Designing a nanobody against LiaR

The target was the transcriptional regulatory protein LiaR from Actinomycetes.

Target sequence: MDGEAAYRPQLGERELRVLRLVAEGYSNSEIAAELGWSEHTVKNALYDLMARLGVRNRAHAAAYAVRNGLI

Starting nanobody, numbered sequentially along the chain: QVQLQESGGGLVQAGGSLRLSCAASGYTISIYTMGWYRQAPGKEREFVAAIESDGTTYYADSVKGRFTISRDNAKNTVYLQMNSLKPEDTAVYYCAAHEDDDFDNIYWGQGTQVTVSS

Here is the predicted structure of the unmutated complex.
Amino acid sequence: MDGEAAYRPQLGERELRVLRLVAEGYSNSEIAAELGWSEHTVKNALYDLMARLGVRNRAHAAAYAVRNGLI
Amino acid sequence: QVQLQESGGGLVQAGGSLRLSCAASGYTISIYTMGWYRQAPGKEREFVAAIESDGTTYYADSVKGRFTISRDNAKNTVYLQMNSLKPEDTAVYYCAAHEDDDFDNIYWGQGTQVTVSS
């Protein structure tokens, strides 16, 4: 098993890149520019990320990332 | 304050179709992003589809090409057309509404069960 985090959502590299930028305070347009994605792709990733993490909002997602050592 | 009620769930064989409805009350949904999410027992909640107030749609990769989200602002209702259903689509499906990209003040429906038998 992969340590003590076996039952938490396992984020792929794509989701982790987005989550890190959210935690750094980037806007959707800034994330799009940084990753070379459209804003549509960024928003789609955010919908998926928010649901999978079970977080209440964008600020909670950032706190989740810090609390769990993902950034 | 928006209140959401889902309907249209049920038991269906693999390969079949269902159409979920989410009727809103309290005021109009025209300014909201409306979405569908699902959760199977013992699993995390999963994004399914969203439609923004301007009509832009978003889909989880697992449902692209099979599911279609739409809204009818005159009926204050959002729909999820689910085609080519698979057993892994089995879950409680929830309608949700929110106003912005920060996801603050999300309103959730009570859920409707979809069961896809093999």

All structures and binding effects described here came from computational prediction, not from experiments.

Trial 1. Glu52Asp/Asp101Gly made the nanobody a far poorer predicted binder. In the parent sequence, Glu52 in CDR2 and Asp101 in CDR3 both formed salt bridges with the target's Lys43, and Glu52 also hydrogen-bonded to the target's Tyr47. The variant could not be placed reliably. Aspartate has a shorter reach than glutamate and glycine has no side chain, so Lys43 may have lost both partners at once.

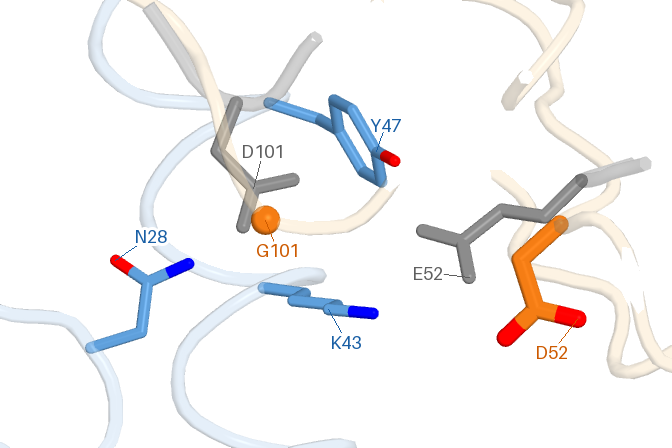
Asp101Gly and Glu52Asp near the target's Asn28, Lys43 and Tyr47, with old side chains in gray, new ones in orange and target residues in blue. Here and below, any dashes link polar atoms that lie close in one sampled model; only those that persist from model to model count as bonds in the text.

Trial 2. With Tyr58Phe/Tyr59Phe, predicted binding was essentially unchanged, and the parent sequence stayed. Phe58 in CDR2 lay against the target's His40, Lys43, Asn44 and Tyr47, just as the tyrosine had. Its neighbor at 59 kept a hydrogen bond to Asn44 that runs through the backbone. Neither hydroxyl group appeared to contribute much.

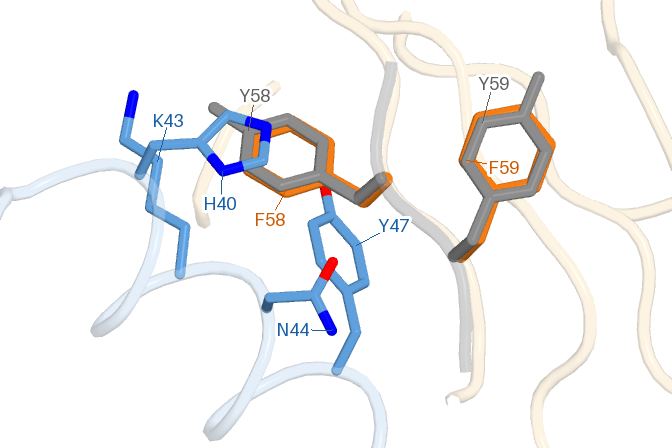
Tyr58Phe and Tyr59Phe beside the target's His40, Lys43, Asn44 and Tyr47.

Trial 3. Tyr58Ser/Asp102Thr gave a much poorer predicted binder. Serine removed the ring that had covered the target's helix from His40 to Tyr47. In CDR3, Asp102 had rested against the target's Arg58 and shared a backbone-to-backbone hydrogen bond with it. No dependable pose emerged. Lost packing at binder position 58 was a plausible cause, although the branched threonine may also have disturbed CDR3.

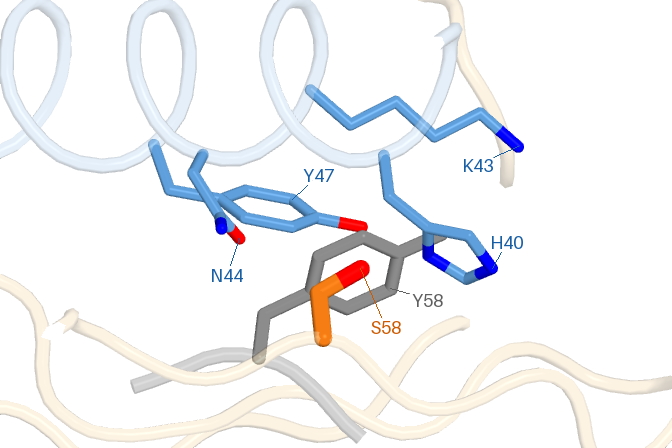
Tyr58Ser with the target's His40, Lys43, Asn44 and Tyr47.

Trial 4. The Thr57His/Tyr58Thr variant was also a far poorer predicted binder, with no trustworthy placement on the target. The binder's Thr57 had made a backbone hydrogen bond to the target's His40, next to the broad contact of Tyr58. Putting a ring at one position while removing it from the next may have unsettled this stretch of CDR2.

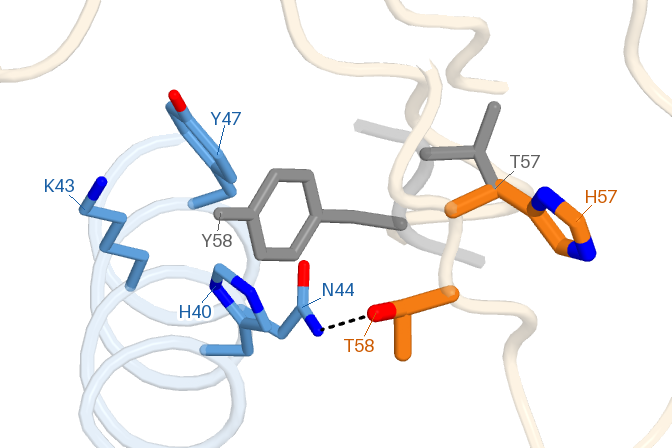
Tyr58Thr and Thr57His near the target's His40, Lys43, Asn44 and Tyr47.

Trial 5. Ala50Ser/Asp104Leu produced a much poorer predicted binder, and its pose was uncertain. Ala50 in CDR2 had offered a small nonpolar surface to the target's Tyr47, while Asp104 in CDR3 had hydrogen-bonded to the target's Asn57. Serine adds polarity to the first contact, and leucine's side chain cannot make the second. Either mismatch could have been responsible.

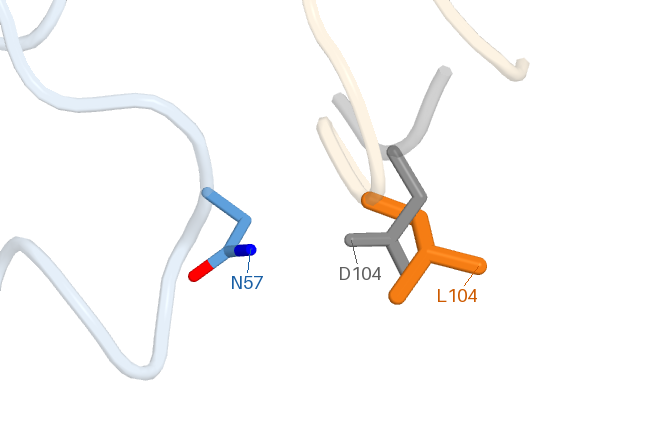
Asp104Leu next to the target's Asn57.

Trial 6. Thr57Ser/Asp102Phe was a poorer predicted binder, for which no convincing complex was found. Serine is a mild substitute at a position that held the target's His40 through a backbone bond. Phenylalanine was the more drastic replacement, and its bulk may have suited poorly the spot where CDR3 met the backbone of the target's Arg58.

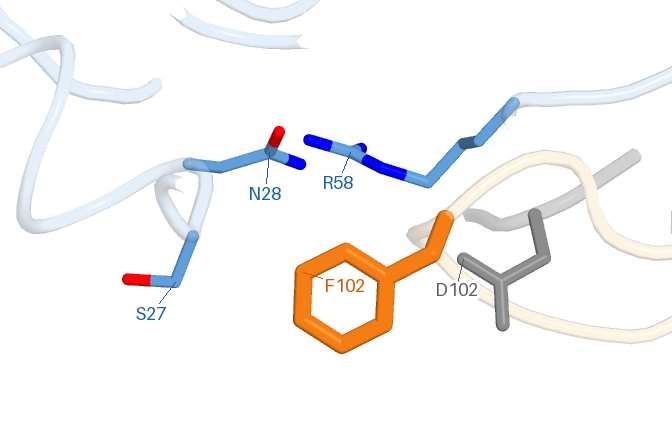
Asp102Phe among the target's Ser27, Asn28 and Arg58.

Trial 7. A poorer predicted binder also came from Thr56His/Asp102Trp, again without a reliable pose. Thr56 in CDR2 had only grazed the target's His40, so it had little contact to lose. Suspicion fell more on the tryptophan, another large aromatic at the close approach to the target's Arg58, though it was not tested alone.

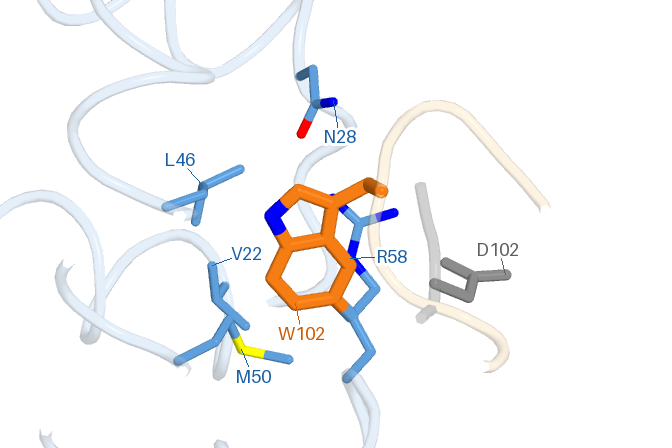
Asp102Trp with the target's Val22, Asn28, Leu46, Met50 and Arg58.

Trial 8. Glu52Leu/Asp101Thr left the nanobody a far poorer predicted binder, with no credible position on the target. Both salt bridges to the target's Lys43 were given up. Leucine's side chain cannot hydrogen-bond to that lysine or to the target's Tyr47, and threonine is short and uncharged. As in trial 1, Lys43 was probably left without adequate polar partners.

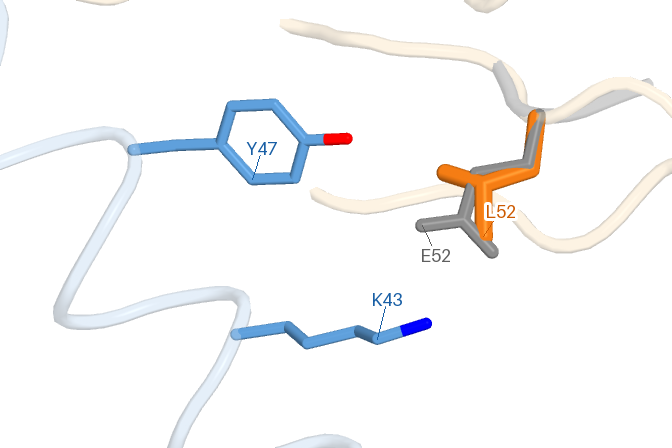
Glu52Leu, overlaid on the parent sequence's pose, with the target's Lys43 and Tyr47.

Trial 9. Tyr58Thr/His98Tyr was neither a better nor a poorer predicted binder, so it was not kept. Thr58 hydrogen-bonded to the target's Asn44 and still touched Tyr47, which Tyr98 in CDR3 contacted as the histidine had. Other contacts shifted. The binder's Glu52 traded its hydrogen bond to Tyr47 for one to His40, while Thr57 lost its bond to His40 and the framework's Phe47 left the target's Asp48. Asp101 gained a backbone hydrogen bond to the target's Asn28, and Asp102 reached Ser27. A ring at binder position 58 was therefore dispensable in this setting, perhaps because the new contacts compensated.

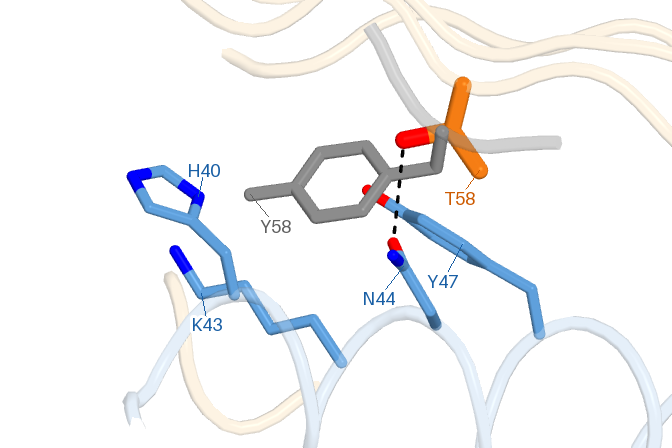
Tyr58Thr alongside the target's His40, Lys43, Asn44 and Tyr47.

Trial 10. Ala50Trp/Tyr58Leu yielded a much poorer predicted binder that could not be modelled in a dependable pose. Both original residues had touched the target's Tyr47. Tryptophan probably needed far more room than the alanine had occupied, and leucine lacks the flat face that Tyr58 had laid against the target's helix.

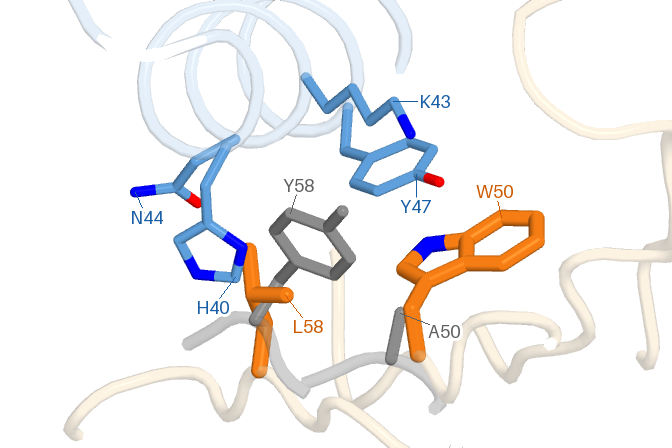
Tyr58Leu and Ala50Trp near the target's His40, Lys43, Asn44 and Tyr47.

Trial 11. Thr33Ala/Thr57Ser made a better predicted binder and became the parent sequence. Thr33 in CDR1 had pressed against the target's Tyr47, which alanine only brushed, and Ser57 preserved the backbone hydrogen bond to His40. These contacts did not explain the gain. Because Thr57Ser was acceptable here, Asp102Phe became the likelier cause of the loss in trial 6.

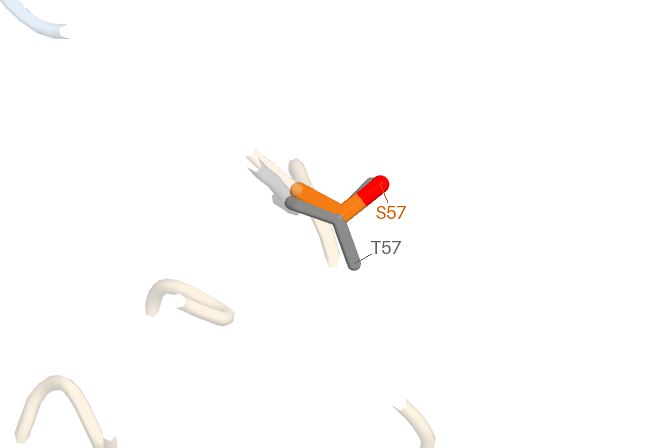
Thr57Ser, with no target residue close enough to be drawn.

Trial 12. Thr56Asn/Phe103Leu was about as good a predicted binder as the parent sequence, which was retained. Asn56 lost the faint contact with the target's His40. In CDR3, Phe103 had nestled against the target's Leu46, Tyr47, Met50 and Asn57, and leucine kept all but Asn57, against which the binder's Asp104 now packed. The backbone bond from Asp102 to the target's Arg58 disappeared. A sizeable aliphatic side chain seemed able to serve this mostly hydrophobic patch.

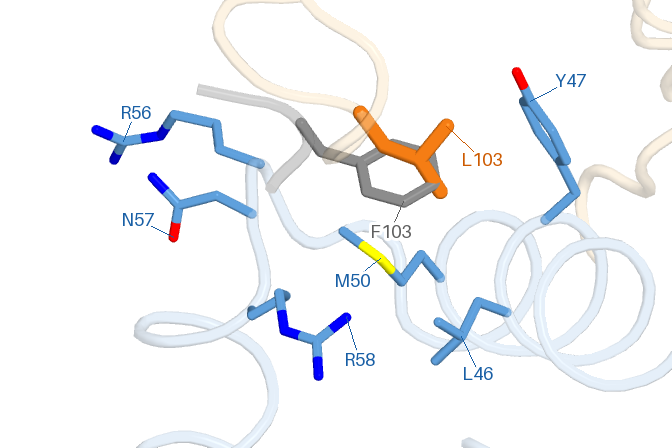
Phe103Leu with the target's Leu46, Tyr47, Met50, Arg56, Asn57 and Arg58.

Trial 13. Ser57Leu/Asp101Val resulted in a poorer predicted binder. Leu57 kept the backbone hydrogen bond to the target's His40, but Val101 made only glancing contact with Lys43, where aspartate had formed a salt bridge. The binder's Asp102 also lost its backbone bond to the target's Arg58, and Phe103 parted from the target's Asn57. Removing the charge at 101 probably loosened this part of CDR3.

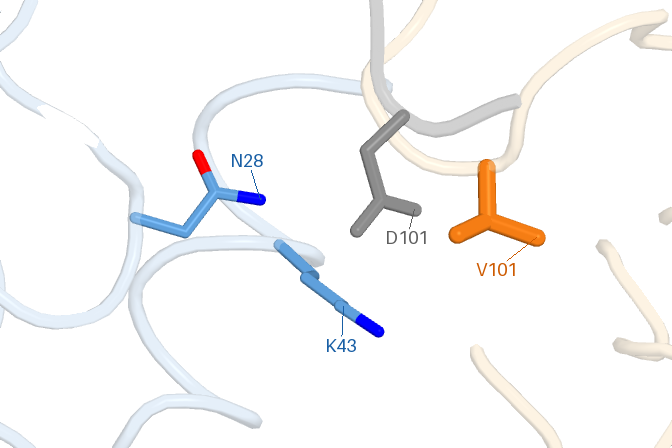
Asp101Val near the target's Asn28 and Lys43.

Trial 14. With Ala50Trp/Phe103Leu, the nanobody was a far poorer predicted binder and had no reliable pose. Leucine at 103 had been tolerated in trial 12, whereas tryptophan at 50 had now appeared in two large losses. That pointed to crowding of the target's Tyr47, against which alanine had fitted.

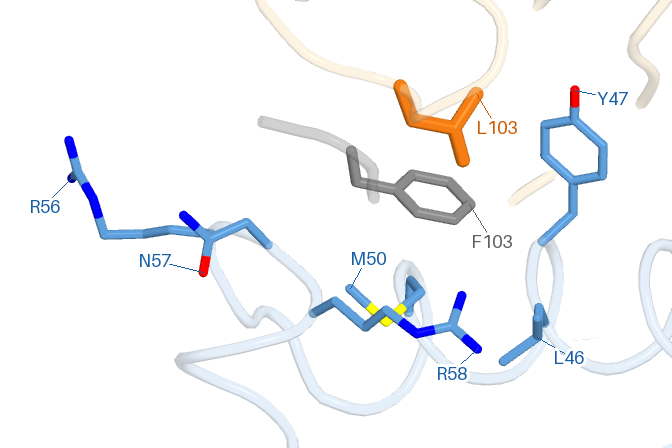
Phe103Leu, overlaid on the parent sequence's pose, with the target's Leu46, Tyr47, Met50, Arg56, Asn57 and Arg58.

Trial 15. Glu52Gln/Asp102Ser was a better predicted binder and was carried forward. Gln52 hydrogen-bonded to the target's Lys43 and Tyr47, replacing the salt bridge with a neutral interaction. Ser102 gave up the packing and salt bridge that Asp102 made with the target's Arg58 in the parent sequence, but kept the backbone bond. The binder's Asp101 gained a hydrogen bond to the target's Asn28. Reach and hydrogen bonding thus seemed more important than charge at 52, though neither replacement could be credited alone.

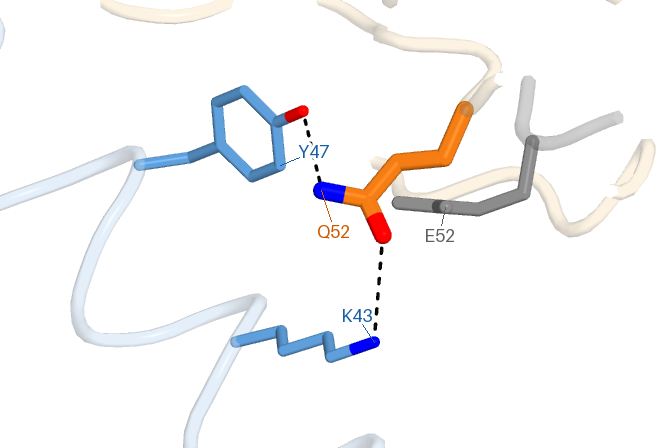
Glu52Gln beside the target's Lys43 and Tyr47.

Trial 16. Thr56Met/Ile106Met gave a better predicted binder, which became the new parent sequence. Both positions lay at the rim of the interface. Before and after, residue 56 in CDR2 just skimmed the target's His40, and residue 106 in CDR3 just skimmed the target's Arg56. The contacts offered no explanation for the improvement.

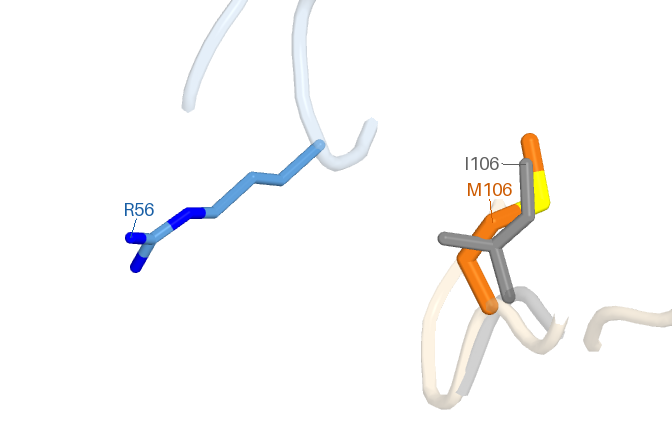
Ile106Met near the target's Arg56.

Trial 17. Tyr59Ser/Phe103Val turned out to be a much poorer predicted binder, with an uncertain placement. Valine may have been too short to span the target's Leu46, Tyr47 and Met50, as phenylalanine and leucine had. The binder's Tyr59 had bonded to the target's Asn44 through the backbone, but losing its ring could still have destabilized CDR2.

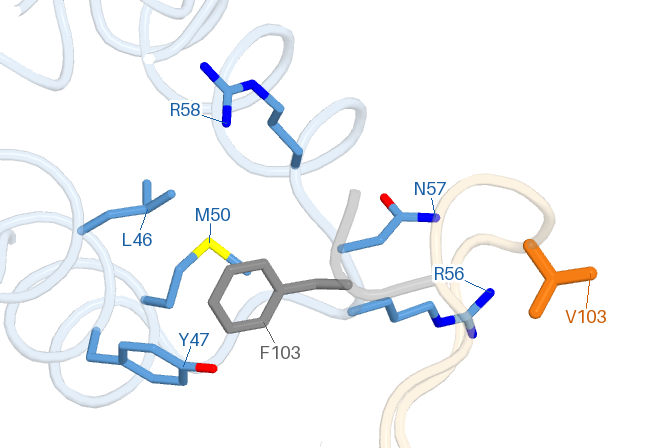
Phe103Val, overlaid on the parent sequence's pose, with the target's Leu46, Tyr47, Met50, Arg56, Asn57 and Arg58.

The best design overall came from trial 16 and carried Thr33Ala/Glu52Gln/Thr56Met/Thr57Ser/Asp102Ser/Ile106Met. It was a far better predicted binder than the starting nanobody, and its interface was modelled with confidence.

Final sequence: QVQLQESGGGLVQAGGSLRLSCAASGYTISIYAMGWYRQAPGKEREFVAAIQSDGMSYYADSVKGRFTISRDNAKNTVYLQMNSLKPEDTAVYYCAAHEDDSFDNMYWGQGTQVTVSS

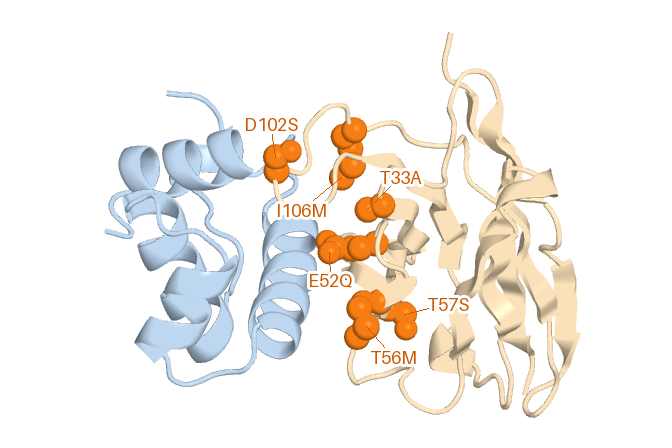
The final complex, with the target in pale blue, the binder in pale orange and side chains that differ from the start as orange spheres.

The predictions favored a binder that surrounded the target's Tyr47, using its own Phe47, Ala50, Gln52, Tyr58, His98 and Phe103, with the framework's Tyr37 against the target's Ala51 nearby. Within that group, they favored alanine at 50 and a large hydrophobic residue at 103, either phenylalanine or leucine. Tyrosine or phenylalanine was the safer choice at 58, where threonine held up only alongside His98Tyr.

Around this core, the models favored polar partners for the target's Lys43: a long hydrogen-bonding side chain at binder position 52 and aspartate at 101, despite its closeness to the target's Glu39. Backbone hydrogen bonds tied binder positions 57, 59 and 102 to the target's His40, Asn44 and Arg58, respectively. Serine suited 57 and 102, an aromatic residue suited 59, and Asp104 supplied a hydrogen bond to the target's Asn57. Alanine at 33 and methionines at 56 and 106 accompanied predicted gains for unclear reasons.

Although every replacement was tested as part of a pair, the predictions argued against tryptophan at 50, bulky aromatics at 102, valine at 103, shortening 52 or making it nonpolar, and removing the aspartates at 101 or 104.